The target is a STAS domain-containing protein from Halomonadaceae.

Target sequence: MTQLFEGEGARLEAREDRLLASGDVDFSVAPPLAAAGHQWLEQRPAQSTVSIDMSGVDQVSSAALSVVLEWLRDAHRSGVKVQEVALSKPLKRLTELAGLDALLPGSEAASDQEKASDKTQASDPAP

Starting minibinder sequence: SKSKVEEIKEELKELLREKLKKDAENMSDEEKEKVNRGIDAVSEISDEKFDRLVPALGIEELIEKFKKGKGSIQELLMFLTVLIAVAAQEQ

Predicted starting complex, target first:
């Protein structure tokens, strides 16, 4: 586990191909937090596969959603595939309200998808 | 004749235009492009969707913060990422 960032109640760590954010993400910490993840994603080999874990971000605002979207964009620019984005329940609700849940790889599979996808539901959030 | 949503949209777009004028020397070309895309995104999001986003994303609080000079350009750019994504989903 490698610490990439810590500040103002938020933390970013990496473990193998998993990027993990936790704590409180507001707009004051969002820019440096996003930059730390950007640097890590940029260092991934092209065509590699990673996951993003935001399940530890329980105090949510649009800032946390912004950070996730920035990292998805960073990964795309670097040719890195994001296999899964794991969200805390409050962040998942905000994402759904904003109509952005389809953009997040694997987020629907993490909750209701497992119960409803006995039939192999083709929920692909890679627009 | 204007709804509250239309007023908030115009207020947000004016804030973004002012940032382009006043802070251009402190922004990269990529950042300026993002602000321009943000202005377009505000117009492209339907009034119905935008009305739901106002409380959910804290849009009025953000506008007030930046009018008082308390927000950084990087905070504004992070916020615009969400609006740009929402607009893209509607298009």
């Amino acid at each position: 586990m490698t610490q990439l960032f810590e500040g103002e109640g938020a933390r970013l760590e990496a473990r193998e191909d998993r990027l993990l954010a936790s704590g409180d993400v507001d707009f004051s910490v969002a820019p440096p937090l996003a930059a730390a993840g950007h640097q890590w994603l940029e260092q991934r080999p092209a065509q590699s596969t990673v996951s993003i874990d935001m399940s530890g971000v329980d105090q949510v605002s649009s800032a946390a959603l912004s950070v996730v979207l920035e990292w998805l964009r960073d990964a795309h620019r670097s040719g890195v595939k994001v296999q899964e984005v794991a969200l805390s329940k409050p962040l998942k609700r905000l994402t759904e309200l904003a109509g952005l849940d389809a953009l997040l790889p694997g987020s629907e599979a993490a909750s209701d998808q497992e119960k409803a996808s006995d039939k192999t539901q083709a929920s692909d959030p890679a627009p | 004749s204007k709804s509250k949503v239309e007023e908030i949209k115009e207020e947000l777009k004016e804030l973004l235009r002012e940032k382009l004028k006043k802070d251009a020397e402190n922004m990269s070309d990529e950042e300026k492009e993002k602000v321009n895309r943000g202005i377009d995104a505000v117009s492209e999001i339907s009034d119905e969707k935008f009305d739901r986003l106002v409380p959910a994303l804290g849009i009025e609080e953000l506008i007030e913060k930046f009018k008082k000079g308390k927000g950084s350009i990087q905070e504004l750019l992070m916020f615009l990422t969400v609006l740009i994504a929402v607009a893209a989903q509607e298009q």

Every structure and binding effect described here is computed, not measured.

If we swap in Glu30→Asp and Glu75→Asp, does the binder hold the target any differently? Glu30 forms a salt bridge with target Arg77, and Glu75 rests against target Phe27.

Yes, it is predicted to lose hold. Asp75 still meets Phe27, but Asp30 has no steady partner, probably because the shorter side chain reaches Arg77 poorly. The starting design remains the template on which variants are built.

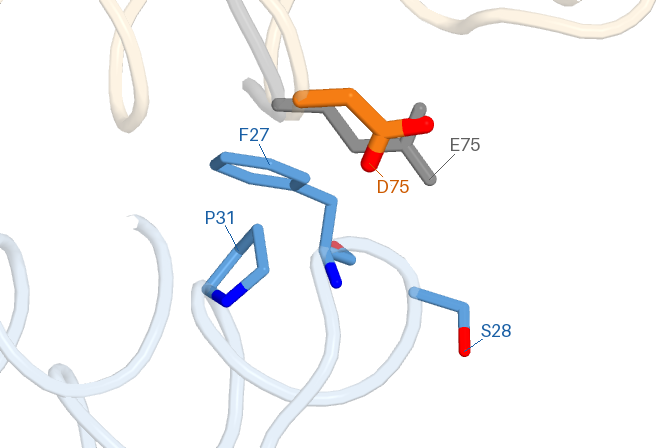
Glu75→Asp beside target Phe27, Ser28 and Pro31, with the old side chain gray, the new one orange and target residues blue. The close-ups each come from a single predicted structure, whose polar contacts are dashed; the text follows the consensus of the predictions, so the two can differ.

How would binding shift if the binder took on Lys49→Ile and Leu62→Val? Lys49 grazes target Leu97, Ala98 and Gly99, while Leu62 makes no steady contact.

It is predicted to weaken. Val62 reaches target Phe27, but Ile49 loses touch with the target. Both new residues branch near the backbone, which may suit their helices poorly.

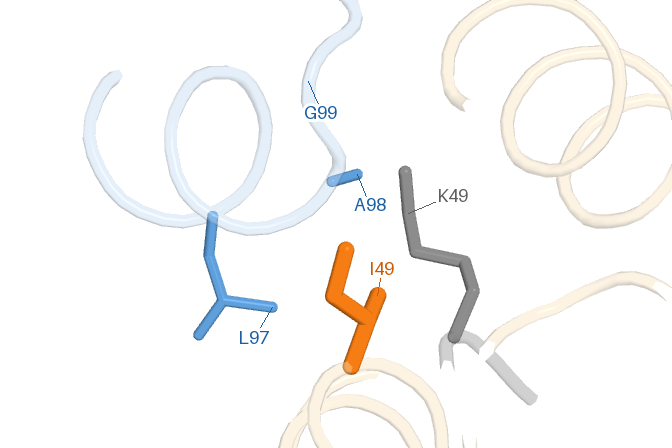
Lys49→Ile beside target Leu97, Ala98 and Gly99.

Quick check on Lys49→Leu with Arg52→Phe: gain, loss, or wash? Both old residues brush target Leu97, and Lys49 also skims Ala98 and Gly99.

A large predicted loss. The variant cannot be placed reliably on the target, so there are no contacts to explain the result or to separate the substitutions.

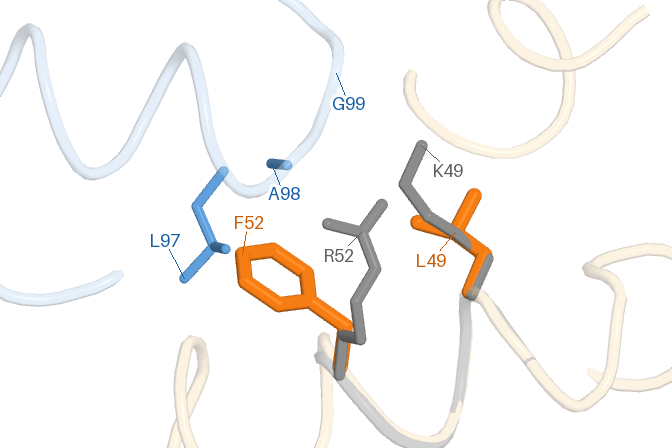
Lys49→Leu and Arg52→Phe, laid onto the template's pose, near target Leu97, Ala98 and Gly99.

Should we expect Lys49→Phe and Ala88→Glu to leave binding intact, or change it? Lys49 only skirts target Leu97 to Gly99, and Ala88 has no steady partner.

Change it, much for the better, according to the prediction. Phe49 settles against target Ala98, while Glu88 stays off the target. Elsewhere, binder Gln89 gains contact with target Leu100, and binder Met78 loses a backbone hydrogen bond to target Ser66. The ring plausibly covers the nonpolar Ala98 better than lysine does, though neither substitution is tested alone. This variant becomes the template.

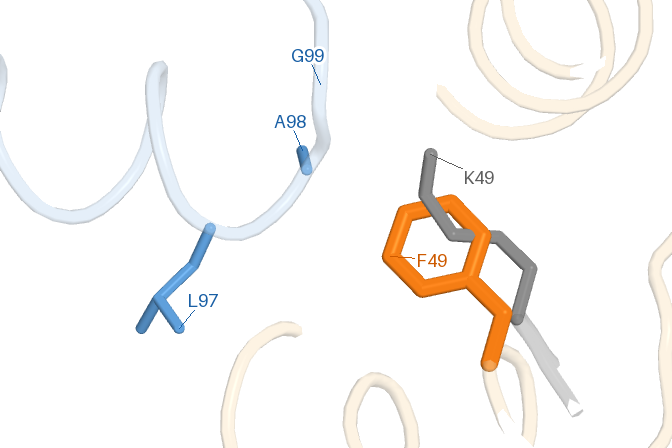
Lys49→Phe beside target Leu97, Ala98 and Gly99.

With Thr81→Arg and Gln89→Lys, does the binder hold on any differently? Thr81 lies against target Leu69 and Glu70, hydrogen bonding to the latter, and Gln89 touches target Leu100 and Leu103.

Yes, its modelled hold is far weaker. Arg81 forms a salt bridge with Glu70 but presses against target Arg73, and Lys89 leaves both leucines for target Gly99. Charge repulsion and lost packing may both contribute.

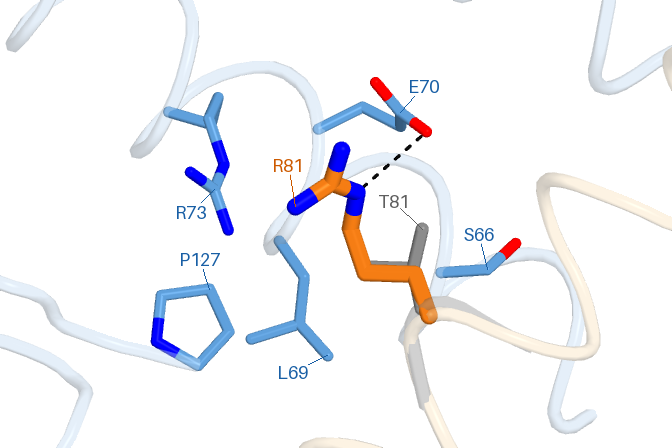
Thr81→Arg among target Ser66, Leu69, Glu70 and Arg73.

How would binding respond to Thr81→Arg with Glu90→Ala? Thr81 sits on target Leu69 and Glu70, whereas Glu90 has no lasting contact.

It is expected to weaken greatly. Arg81 again pairs with Glu70 close to the positive target Arg73, and Ala90 makes no steady contact. With position 90 off the interface, suspicion falls mainly on the arginine.

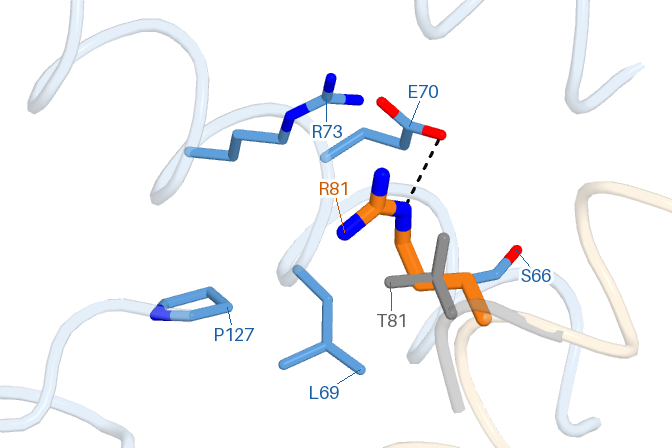
Thr81→Arg near target Leu69, Glu70 and Arg73.

Is Thr81→Arg with Val86→Ile a gain, a loss, or a wash? Thr81 hydrogen bonds to target Glu70, and Val86 leans on target Leu100.

A large computed loss. Ile86 touches target Ala98 as well as Leu100, but binder Ala85 comes away from Leu100. Arg81 again sits near target Arg73, suggesting that its salt bridge to Glu70 does not repay the added bulk and charge.

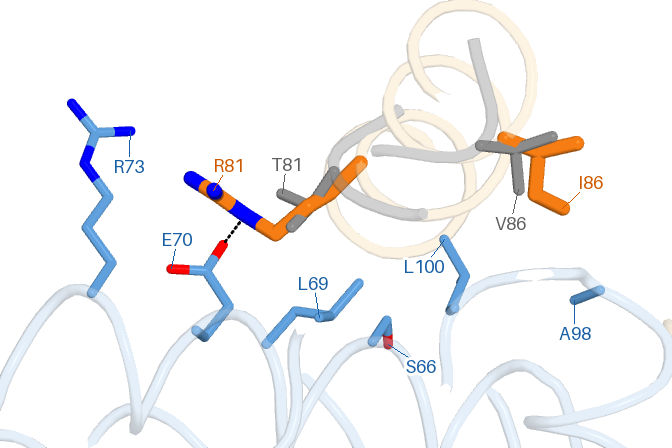
Thr81→Arg and Val86→Ile with target Leu69, Glu70, Arg73, Ala98 and Leu100.

Should Leu62→Thr and Met78→Phe leave binding intact, or change it? Leu62 has no steady partner, while Met78 nestles among target Phe27, Ala30, Pro31, Ala34, Ser66, Val67 and Glu70.

The predicted change is much for the worse. Thr62 stays off the target, Phe78 keeps the same neighbors and adds a backbone hydrogen bond to Ser66, and binder Glu75 reaches target Ser28. These contacts do not explain the loss, though a rigid ring may fit less comfortably than flexible methionine.

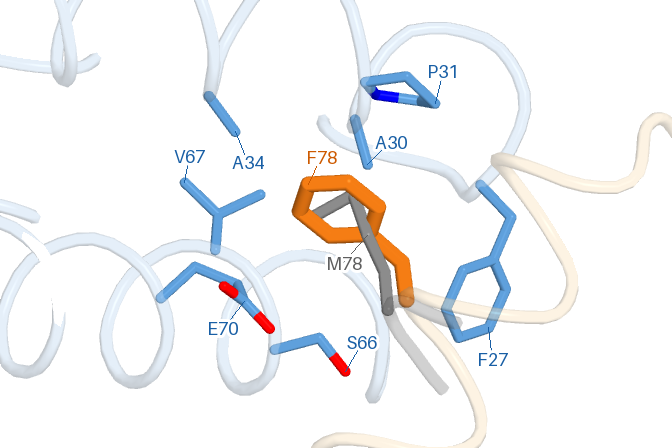
Met78→Phe among target Phe27, Ala30, Pro31, Ala34, Ser66, Val67 and Glu70.

If we introduce Phe49→Trp and Met78→Ile, does the grip change? Phe49 covers target Ala98, and Met78 spans the pocket between the target helices bearing Ala30 and Val67.

Yes, it is predicted to loosen sharply. Trp49 touches target Ala98 and Gly99. Ile78 makes a backbone hydrogen bond to target Ser66 but packs against only Phe27 and Pro31, so the shorter, branched side chain probably leaves the pocket underfilled.

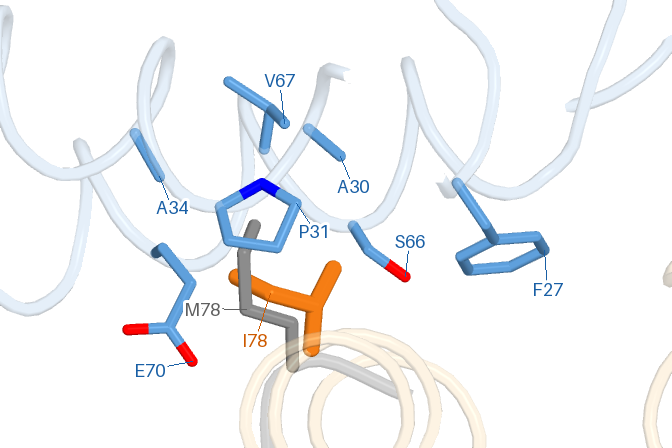
Met78→Ile among target Phe27, Ala30, Pro31, Ala34, Ser66, Val67 and Glu70.

How would binding shift with Val86→Asn and Gln89→Met? Both old residues touch target Leu100, and Gln89 also meets Leu103.

It weakens greatly in the model. Asn86 stays on Leu100, while Met89 keeps only Leu103. Binder Phe49 loses target Ala98, although binder Met78 regains its backbone hydrogen bond to target Ser66. Placing polar asparagine against a leucine is one likely cost.

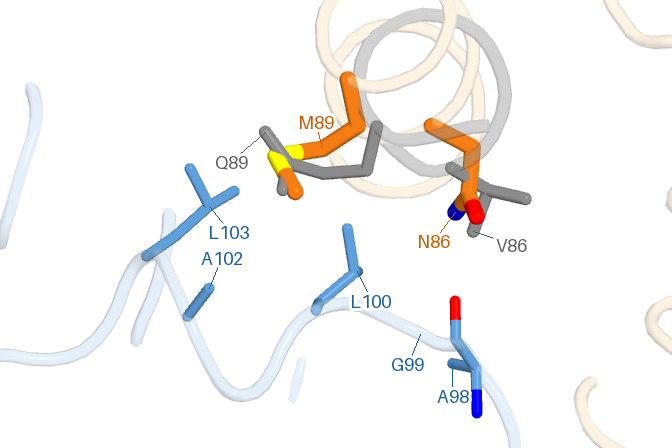
Val86→Asn and Gln89→Met near target Ala98, Leu100 and Leu103.

Quick check on Arg52→Lys with Leu62→Gln: gain, loss, or wash? Neither old residue touches the target steadily in this template.

A predicted gain. Gln62 lies against target Phe27, Lys52 brushes target Leu97, and binder Met78 recovers its backbone hydrogen bond to target Ser66. Glutamine may help cover the ring while keeping its polar tip in water, but either substitution could be responsible. Both join the template.

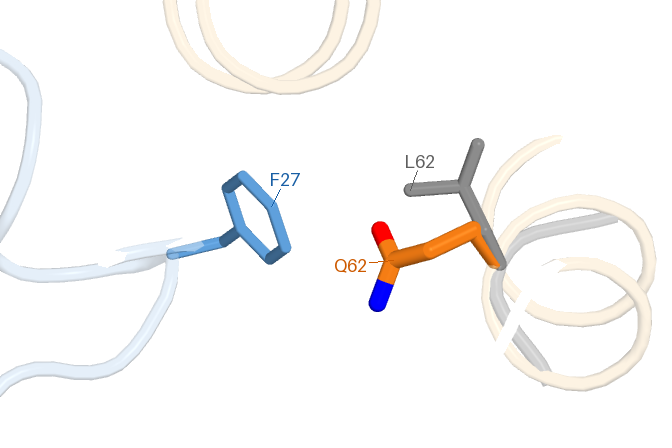
Leu62→Gln beside target Phe27, with the old binder laid onto the new pose.

On this template, should we expect Thr81→Arg and Val86→Ile to preserve binding, or change it? Thr81 still meets target Leu69 and Glu70, and Val86 meets target Leu100.

Change it for the worse, by prediction. Arg81 pairs with Glu70 and hydrogen bonds to the Leu69 backbone, and Ile86 adds target Ala98. However, Arg81 crowds target Arg73, and binder Met78 loses both target Ala34 and its bond to Ser66, hinting that the neighboring fit is disturbed.

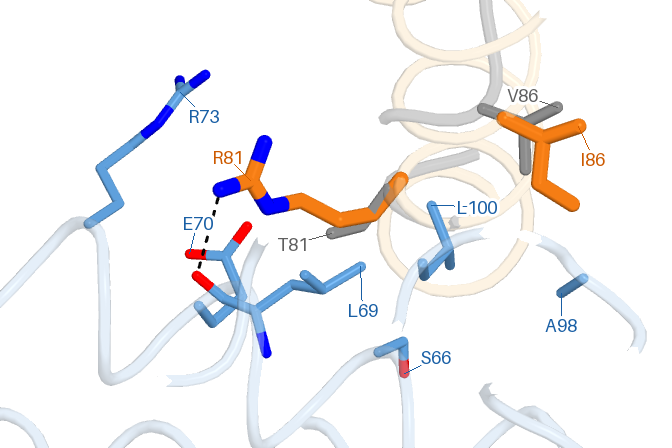
Thr81→Arg and Val86→Ile with target Ser66, Leu69, Glu70, Arg73, Ala98 and Leu100.

Does the binder hold differently with Phe49→Lys and Thr81→Arg? Phe49 rests on target Ala98, and Thr81 on target Leu69 and Glu70.

Yes, its computed hold weakens. Lys49 trades Ala98 for a hydrogen bond to the backbone of target Leu97, while binder Leu57 and Val86 pick up target Leu94 and Ala98, respectively. Arg81 pairs with Glu70 beside target Arg73, and binder Lys34 loses its own salt bridge to Glu70, so one ion pair may simply replace another.

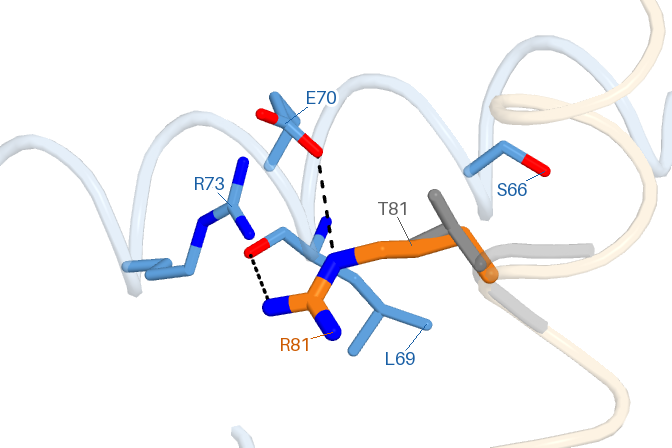
Thr81→Arg beside target Ser66, Leu69, Glu70 and Arg73.

How would binding shift if this template took on Thr81→Arg and Gln89→Lys? Thr81 bonds to target Glu70, and Gln89 lies across target Leu100 and Leu103.

It is predicted to weaken. Lys89 only grazes target Gly99, Leu100 and Ala126. Arg81 again takes over Glu70 from binder Lys34 and approaches target Arg73. Thinner packing and repulsion are plausible causes.

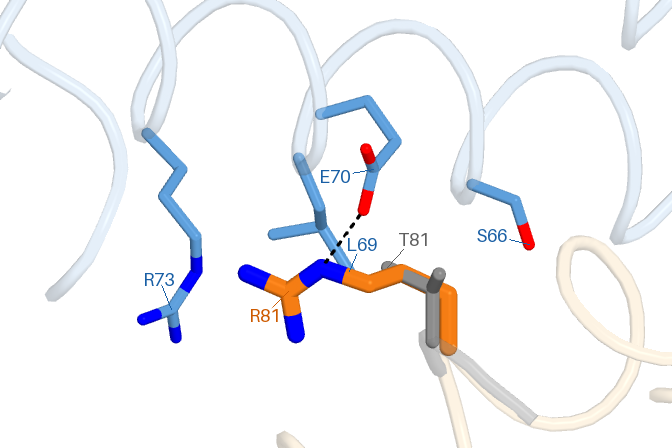
Thr81→Arg with target Ser66, Leu69, Glu70 and Arg73.

Gain, loss, or wash for Leu53→Glu with Ala56→Gly? Leu53 sits against target Ala98, and Ala56 against target Leu97.

A modelled loss. Glu53 has no steady contact. Gly56 makes a backbone-to-backbone hydrogen bond with target Ser62, but binder Leu57 no longer packs there. The pair probably strips nonpolar cover from Leu97 and Ala98, and glycine may also loosen the binder's helix.

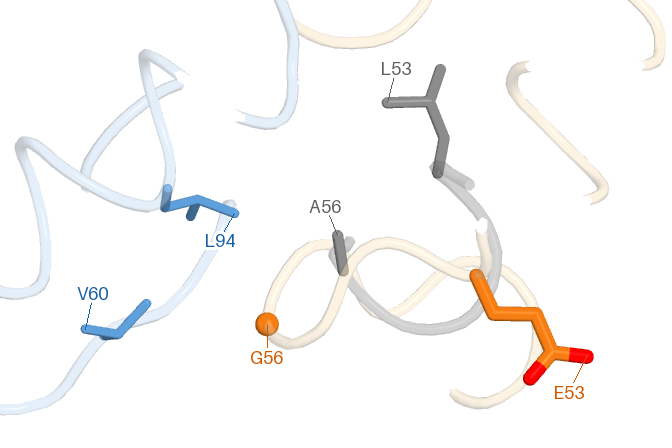
Leu53→Glu and Ala56→Gly near target Val60 and Leu94, with the old binder laid onto the new pose.

Should we expect Phe49→Leu and Glu88→Ala to leave binding intact, or change it? Phe49 contacts target Ala98, while Glu88 has no steady partner.

Predicted binding stays about the same, and the template is kept. Leu49 lightly touches target Leu97 and Ala98, and Ala88 stays off the target. This suggests that neither the ring nor Glu88 is essential here. It also points to Arg52→Phe in the earlier loss involving Leu49, although the templates differ.

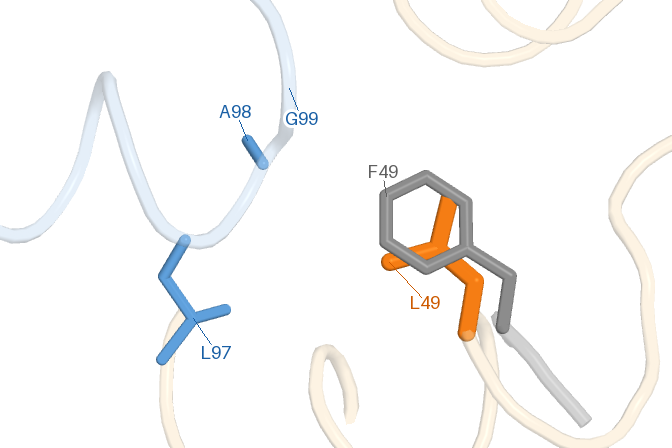
Phe49→Leu beside target Leu97, Ala98 and Gly99.

The best design overall carries Lys49→Phe, Arg52→Lys, Leu62→Gln and Ala88→Glu. It is predicted to bind far better than the starting design, with a confidently modelled interface.

Final sequence: SKSKVEEIKEELKELLREKLKKDAENMSDEEKEKVNRGIDAVSEISDEFFDKLVPALGIEEQIEKFKKGKGSIQELLMFLTVLIAVAEQEQ

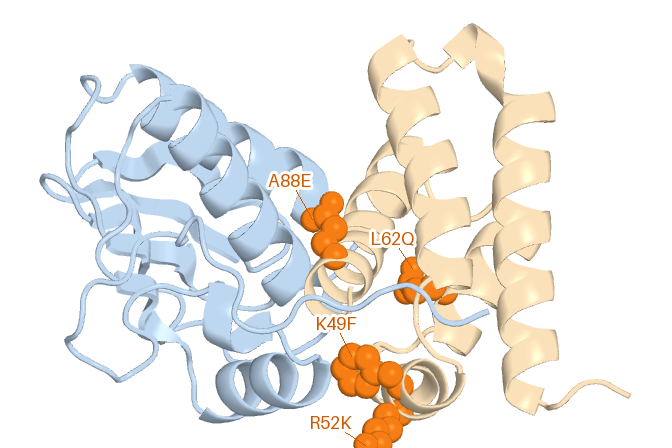
The final complex, with the target pale blue, the binder pale orange and side chains that differ from the start as orange spheres.

The predictions favor a binder helix that sets a long, flexible Met78 in the target pocket around Phe27, Ala30 and Val67. Along that helix, they favor small, neutral Thr81 at target Glu70, nonpolar Val82 on target Leu65 and Ser66, Ala85 and Val86 on target Leu100, and uncharged Gln89 across target Leu100 and Leu103. Around it, binder Lys34 pairs with Glu70, and binder Gln62, Glu75 and Phe79 surround Phe27. Nonpolar side chains at binder positions 49 (Phe or Leu), 53 and 56 cover target Leu97 and Ala98.

Because substitutions come in pairs, individual blame is inferred. The most consistent warning is against arginine at binder position 81, near target Arg73. The predictions also disfavor variants with a ring or a branched side chain at 78, Asn at 86, Lys at 89, Phe at 52, or Glu at 53 together with Gly at 56.